# Mutating a nanobody against a Nonomuraea DNA ligase

The target was an ATP-dependent DNA ligase from Nonomuraea, possibly a single domain of it: MKNLTAREIVVGGWKPGKGRRSGGIGSLVMGVFTPDGLTYVGHVGTGFTDADLEELHDLLGPLEVGHSPFTHPVPWRNRWVRPDLVGEVAYTMWTDERRLRHPVWRRLRPDKLPAEVTL

The starting nanobody, numbered sequentially along its chain, was: QVQLVESGGGSVQAGGSLRLSCAASGSTFTIGTAGWFRQAPGKEREGVAALYEVINKRYYADSVKGRFTVSLDNAKNTVYLQMNSLKPEDTALYYCAALATPPDGEKVPGFNWYWGQGTQVTVSA

All structures and binding outcomes here are computed predictions, with no measured affinities behind them.

## F111V and W113M

We began with F111V and W113M in the nanobody's CDR3, which gave a poorer predicted binder. F111 had rested against target P69 and P83, with a backbone hydrogen bond to P69, while W113 covered target F33, P114 and A115. The mutant could not be placed reliably. Flat rings suit proline-rich surfaces, so losing both probably removed useful contact.

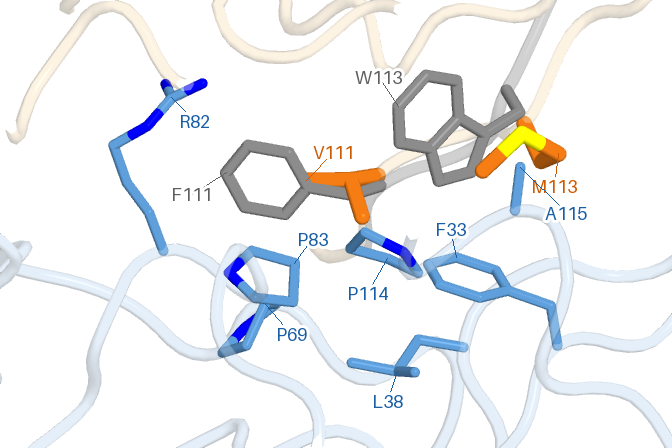
F111V and W113M near target P69, P83 and P114, with old side chains in gray, new ones in orange and target residues in blue. In every panel, a dashed line is a polar contact in that particular model; some don't hold up in repeat predictions, and the text doesn't count them.

## K57R and Y59K

K57R and Y59K, in CDR2, made the nanobody more likely to bind, by the model. Arginine only grazed target L59, as lysine had, and the new K59 kept tyrosine's contact with target P110. Elsewhere, binder L99 reached target F33 and binder N112 hydrogen-bonded to the backbone of target P35, while binder T101 lost its bond to target R82. The benefit may have been indirect. This mutant became the current lead.

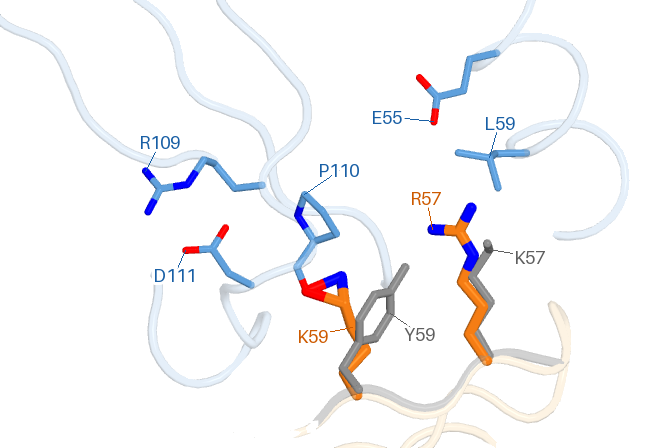
Y59K and K57R beside target L59 and P110.

## I55V and R57L

With I55V and R57L in CDR2, the mutant scored far below the current lead. I55 had leaned on target L63, and R57 had only skimmed target L59. No dependable complex emerged. Valine may have been too short to fill the space beside L63, although losing the arginine could also have mattered.

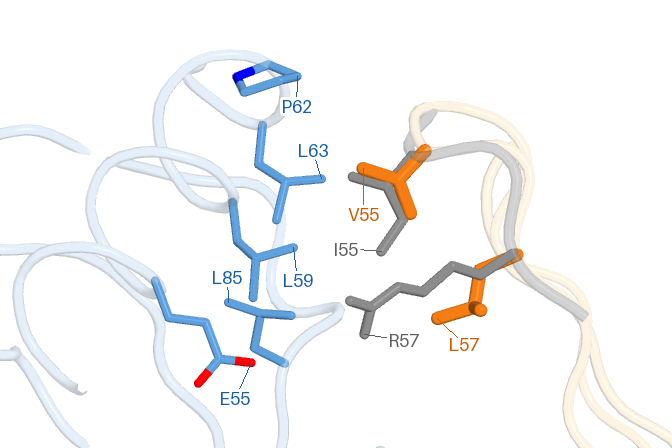
I55V and R57L near target L59 and L63.

## L99R and G110A

The CDR3 pair L99R and G110A was expected to reduce affinity sharply. L99 had nestled among target F33, R82 and P83, whereas G110 merely brushed target S68, P69 and F70. The model found no convincing arrangement. An arginine at 99 would bring positive charge into a largely nonpolar spot beside target R82, a plausible source of trouble.

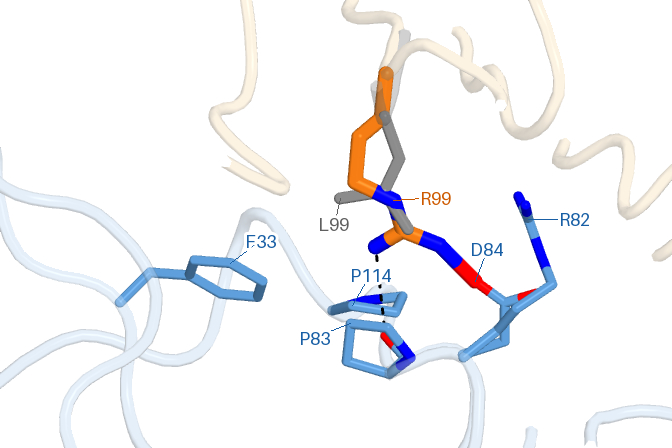
L99R among target F33, R82 and P83.

## F111Q and W113L

Next came F111Q and W113L, a much poorer predicted binder. In the current lead, F111 lay against target P69, R82 and P83 and made backbone hydrogen bonds with target L38 and P69. W113 still covered target F33, P114 and A115. Once again, removing both rings left the binding position uncertain, suggesting that at least one was needed.

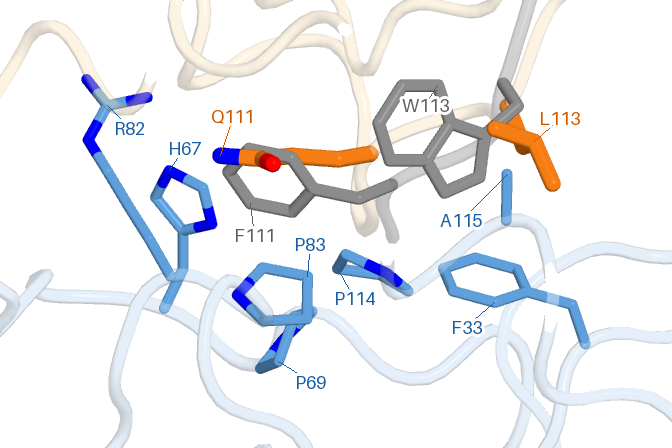
F111Q and W113L with target F33, P69, P83 and P114.

## T33E and A50L

T33E in CDR1 and A50L in CDR2 left the nanobody far less likely to bind, by the model. T33 had hydrogen-bonded to target R82 and D84, and A50 had touched target L113. The mutant had no reliable placement. Glutamate might have been repelled by D84, and leucine might have crowded a space that fitted a methyl group.

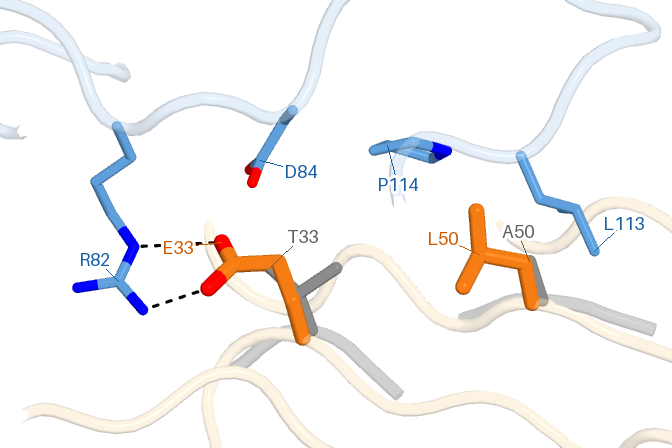
T33E and A50L beside target R82, D84 and L113.

## T33N and I55F

The mutant carrying T33N and I55F scored well below the current lead, and its complex could not be modelled with confidence. Asparagine can form hydrogen bonds, but perhaps not with the geometry threonine offered target R82 and D84. Alternatively, phenylalanine may have been too bulky where isoleucine had met target L63.

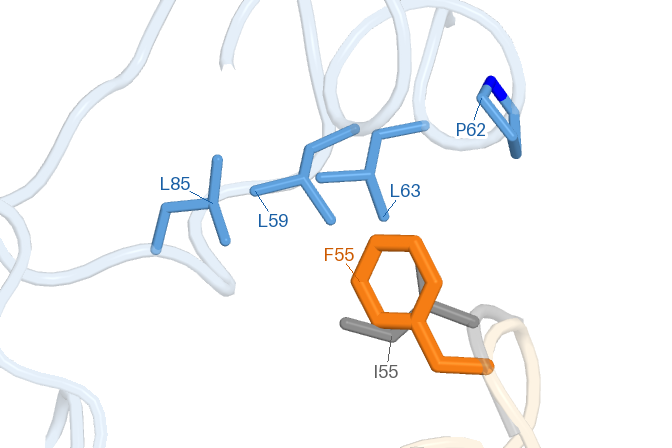
I55F near target P62 and L63.

## F111Y and N112K

F111Y and N112K, both in CDR3, were expected to enhance affinity. Tyrosine preserved the contacts with target P69, R82 and P83 and the backbone bonds to target L38 and P69. Lysine gave up asparagine's hydrogen bond to target P35 and only grazed P35 and G37. These contacts did not explain the gain, though keeping a ring evidently preserved the fit. Both mutations entered the current lead.

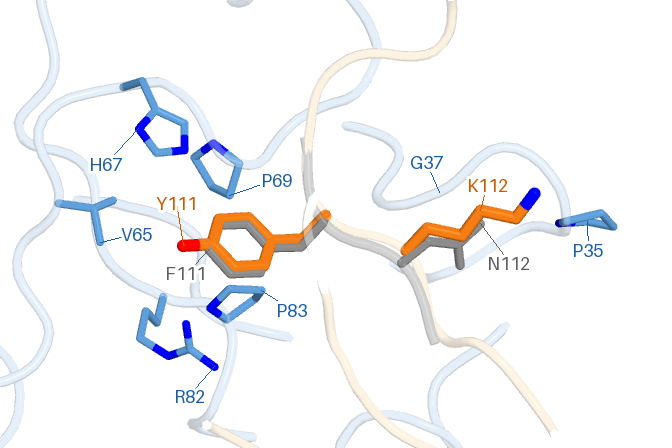
F111Y and N112K near target P35, G37, P69 and P83.

## L99I and P109A

Changing CDR3 with L99I and P109A produced a far poorer predicted binder. Isoleucine made only glancing contact with target F33 and P83, where leucine had sat firmly. Alanine lost proline's contact with target T71 and just brushed S68 and F70, while binder Y111 lost contact with target R82. Isoleucine branches closer to the backbone than leucine, which may have spoiled the fit.

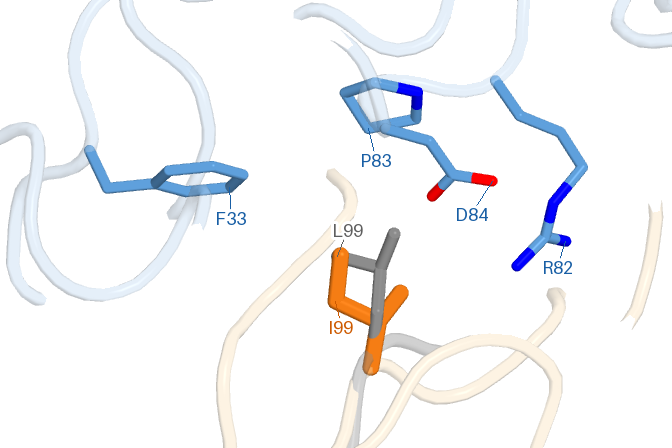
L99I beside target F33 and P83.

## G32F and Y52T

G32F in CDR1 and Y52T in CDR2 were expected to reduce affinity greatly. Phenylalanine settled against target R82, which glycine had hardly reached. Threonine added a hydrogen bond to target D84 but lost tyrosine's contact with target P114. Binder Y111 gained target H67, yet binder T33 lost its bond to R82 and binder V54 left target L63. The new contacts apparently could not replace the old.

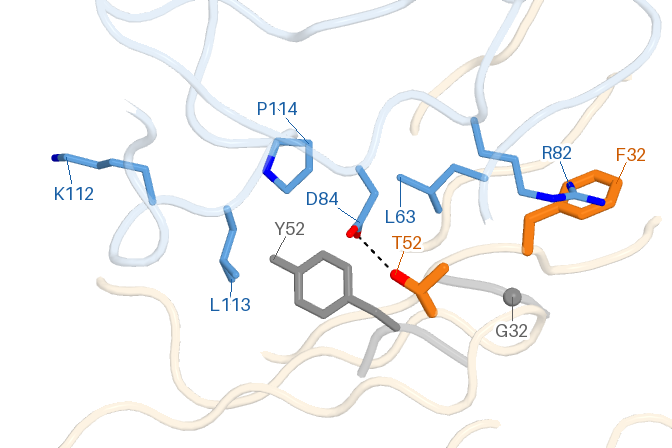
Y52T and G32F near target R82, D84 and P114.

## L99A and Y111S

By the model, L99A with Y111S was much less likely to bind. These CDR3 residues had together covered target F33, P69, R82 and P83. With both cut down to small side chains, no trustworthy complex formed, presumably because too much of that surface was left bare.

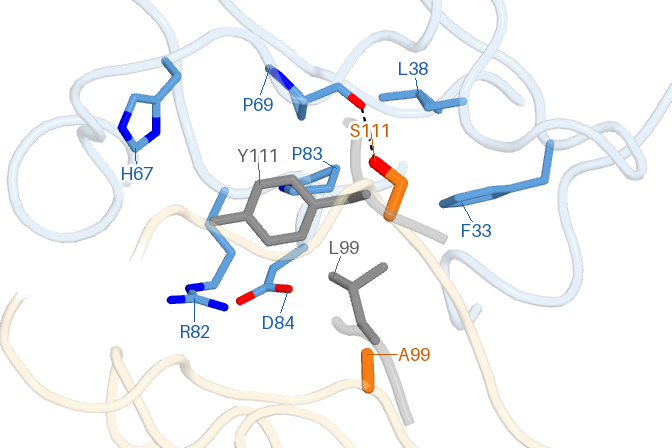
Y111S and L99A with target F33, P69, R82 and P83.

## P109I and Y111P

P109I and Y111P put the mutant far below the current lead, without a settled binding position. P109 had touched target T71, and Y111 had bonded through its backbone to target L38 and P69. Proline lacks both an aromatic ring and a backbone NH, so it probably disturbed the side-chain fit and backbone pairing together.

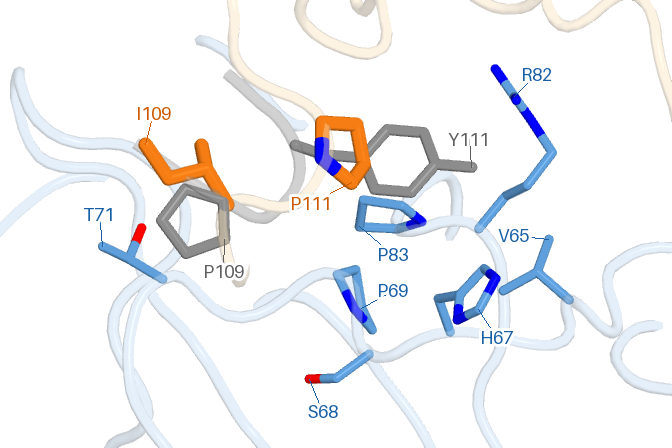
Y111P and P109I near target P69, T71 and P83.

## Y52R and V54S

In CDR2, Y52R and V54S yielded a much poorer predicted binder. Y52 had spanned target D84 and P114, and V54 had touched target L63 and R82. Arginine could in principle pair with D84, but the model could not place the mutant securely. Trading both residues for more polar ones likely sacrificed nonpolar contact.

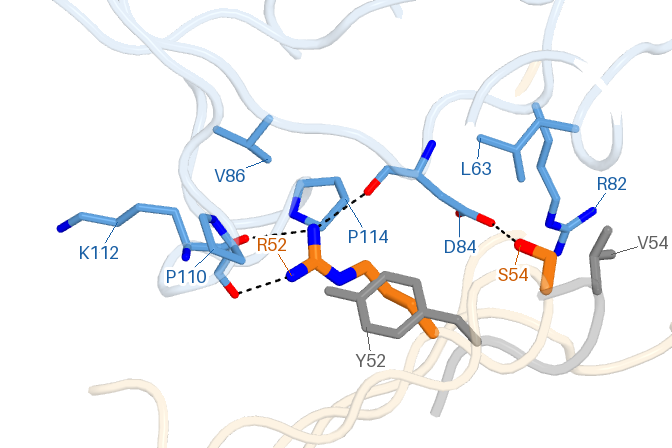
Y52R and V54S among target L63, D84 and P114.

## Y52V and I55L

The combination of Y52V and I55L scored below the current lead. Leucine kept isoleucine's contact with target L63, and binder K59 gained target L113. Valine still touched target D84 but, like threonine earlier, fell short of P114. That recurring loss suggested that tyrosine's reach mattered.

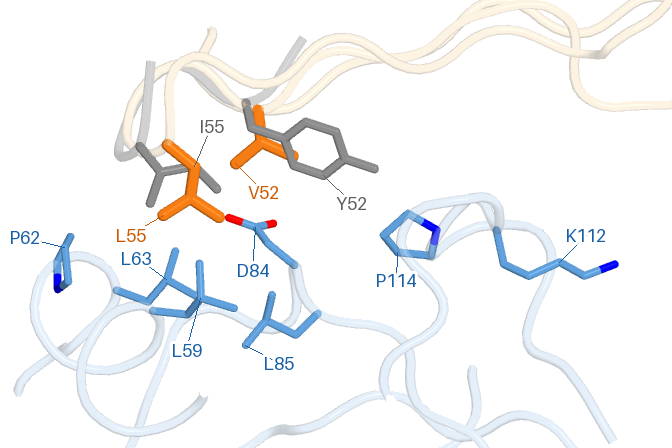
Y52V and I55L with target L63, D84 and P114.

## G110I and Y111F

G110I and Y111F left predicted binding essentially unchanged. Isoleucine found no consistent partner on the target. Phenylalanine kept the contacts with target P69, R82 and P83, though not the backbone bonds. Binder T101 regained its bond to R82 and binder P109 met target H67, while binder L99 lost target F33. Either ring seemed workable at 111, and the current lead stayed.

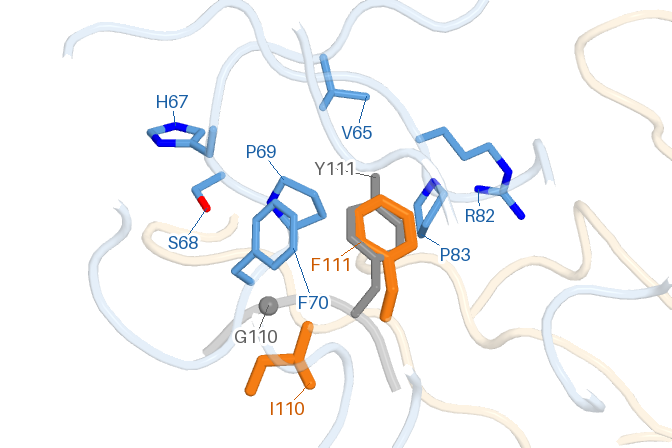
Y111F and G110I near target S68, P69 and P83.

## K59Y and P109V

K59Y in CDR2 and P109V in CDR3 gave a far better predicted binder. Lysine had touched target P110 and hydrogen-bonded to its backbone; the restored tyrosine lay against target D111 and L113 instead. Valine only skimmed target F70 and T71, where proline had rested on T71. The ring's contact with L113 may have helped, but tyrosine was also in the starting design, so valine's effect on the loop or the intervening mutations could have mattered. We carried both forward in the current lead.

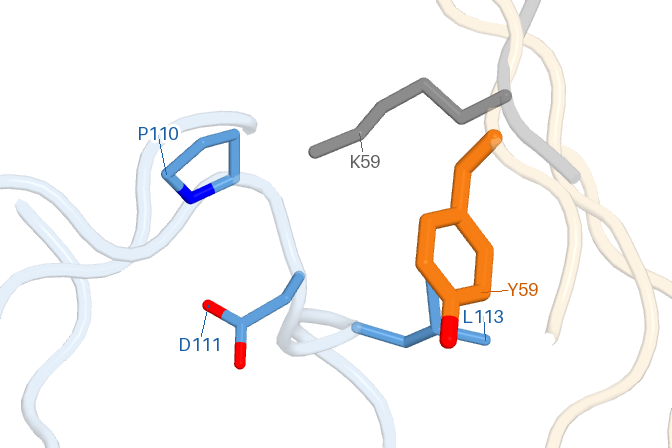
K59Y beside target P110, D111 and L113.

## L99I and W113I

With L99I and W113I, the nanobody was far less likely to bind, by the model. I99 kept target F33 and reached P114, but abandoned R82 and P83. I113 retained target F33 and A115 while losing P114, and binder Y59 picked up target P110. Hydrophobicity alone appeared insufficient here; the shapes of leucine and tryptophan probably counted.

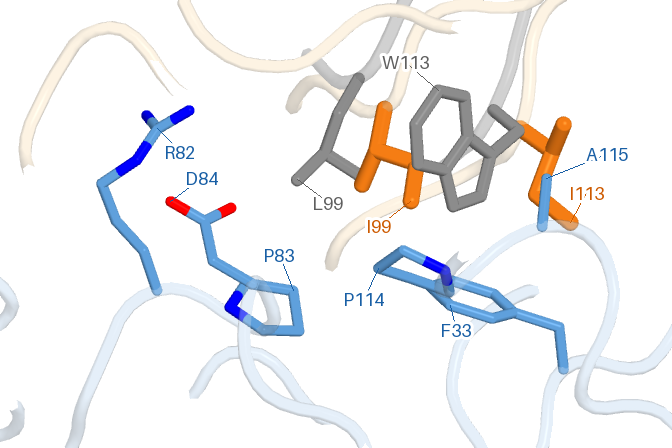
L99I and W113I among target F33, P83, P114 and A115.

## L99D and G110F

L99D and G110F were expected to reduce affinity substantially. Aspartate formed a salt bridge with target R82, but sat near the like charge of target D84 and lost leucine's contacts with F33 and P83. Phenylalanine reached target T71. Binder Y52 shifted from target P114 to L113 and the K112 backbone, binder Y59 moved from target L113 to P110, and binder T33 lost its bond to R82. The salt bridge seemingly could not offset the repulsion and rearrangement.

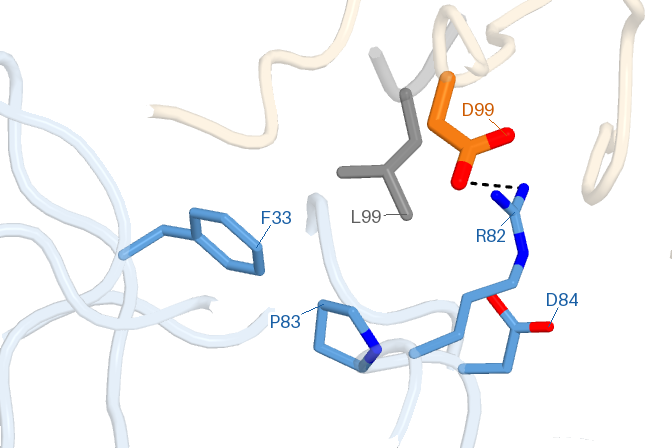
L99D between target F33, R82 and D84.

## What the target wanted from a binder

The best design was the mutant made with K59Y and P109V. It differed from the start by K57R, P109V, F111Y and N112K, and was a far better predicted binder, with a confidently modelled interface.

Its sequence was: QVQLVESGGGSVQAGGSLRLSCAASGSTFTIGTAGWFRQAPGKEREGVAALYEVINRRYYADSVKGRFTVSLDNAKNTVYLQMNSLKPEDTALYYCAALATPPDGEKVVGYKWYWGQGTQVTVSA

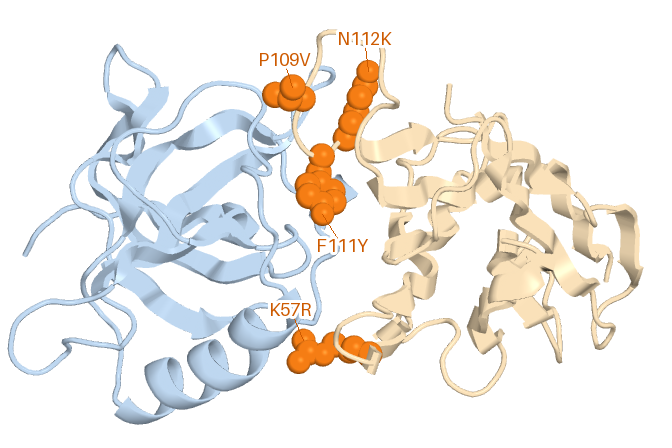
The whole final complex, with the target in pale blue, the binder in pale orange and side chains that differ from the start as orange spheres.

Mutations always came in pairs, so preferences at single positions remained inferences. In CDR3, the predictions favored leucine at 99 against target F33, R82 and P83; tyrosine or phenylalanine at 111 over target P69 and P83; and tryptophan at 113 across target F33, P114 and A115.

In CDR1 and CDR2, they favored threonine at 33 to hydrogen-bond with target R82 and D84, tyrosine at 52 to reach target P114, and medium-sized aliphatic residues at 54 and 55 against target L63. Binder A50 and Y59 met target L113. Framework residues, never varied, completed the surface: F37 against target L113 and E116, the G47 backbone bonded to E116, and W115 against target A115.

The retained binder residues R57, V109 and K112 made little direct contact, leaving their roles uncertain. The predictions argued against removing the rings at 52, 111 and 113, against charging, shrinking or reshaping L99, and against giving up a close nonpolar fit for an extra hydrogen bond or salt bridge.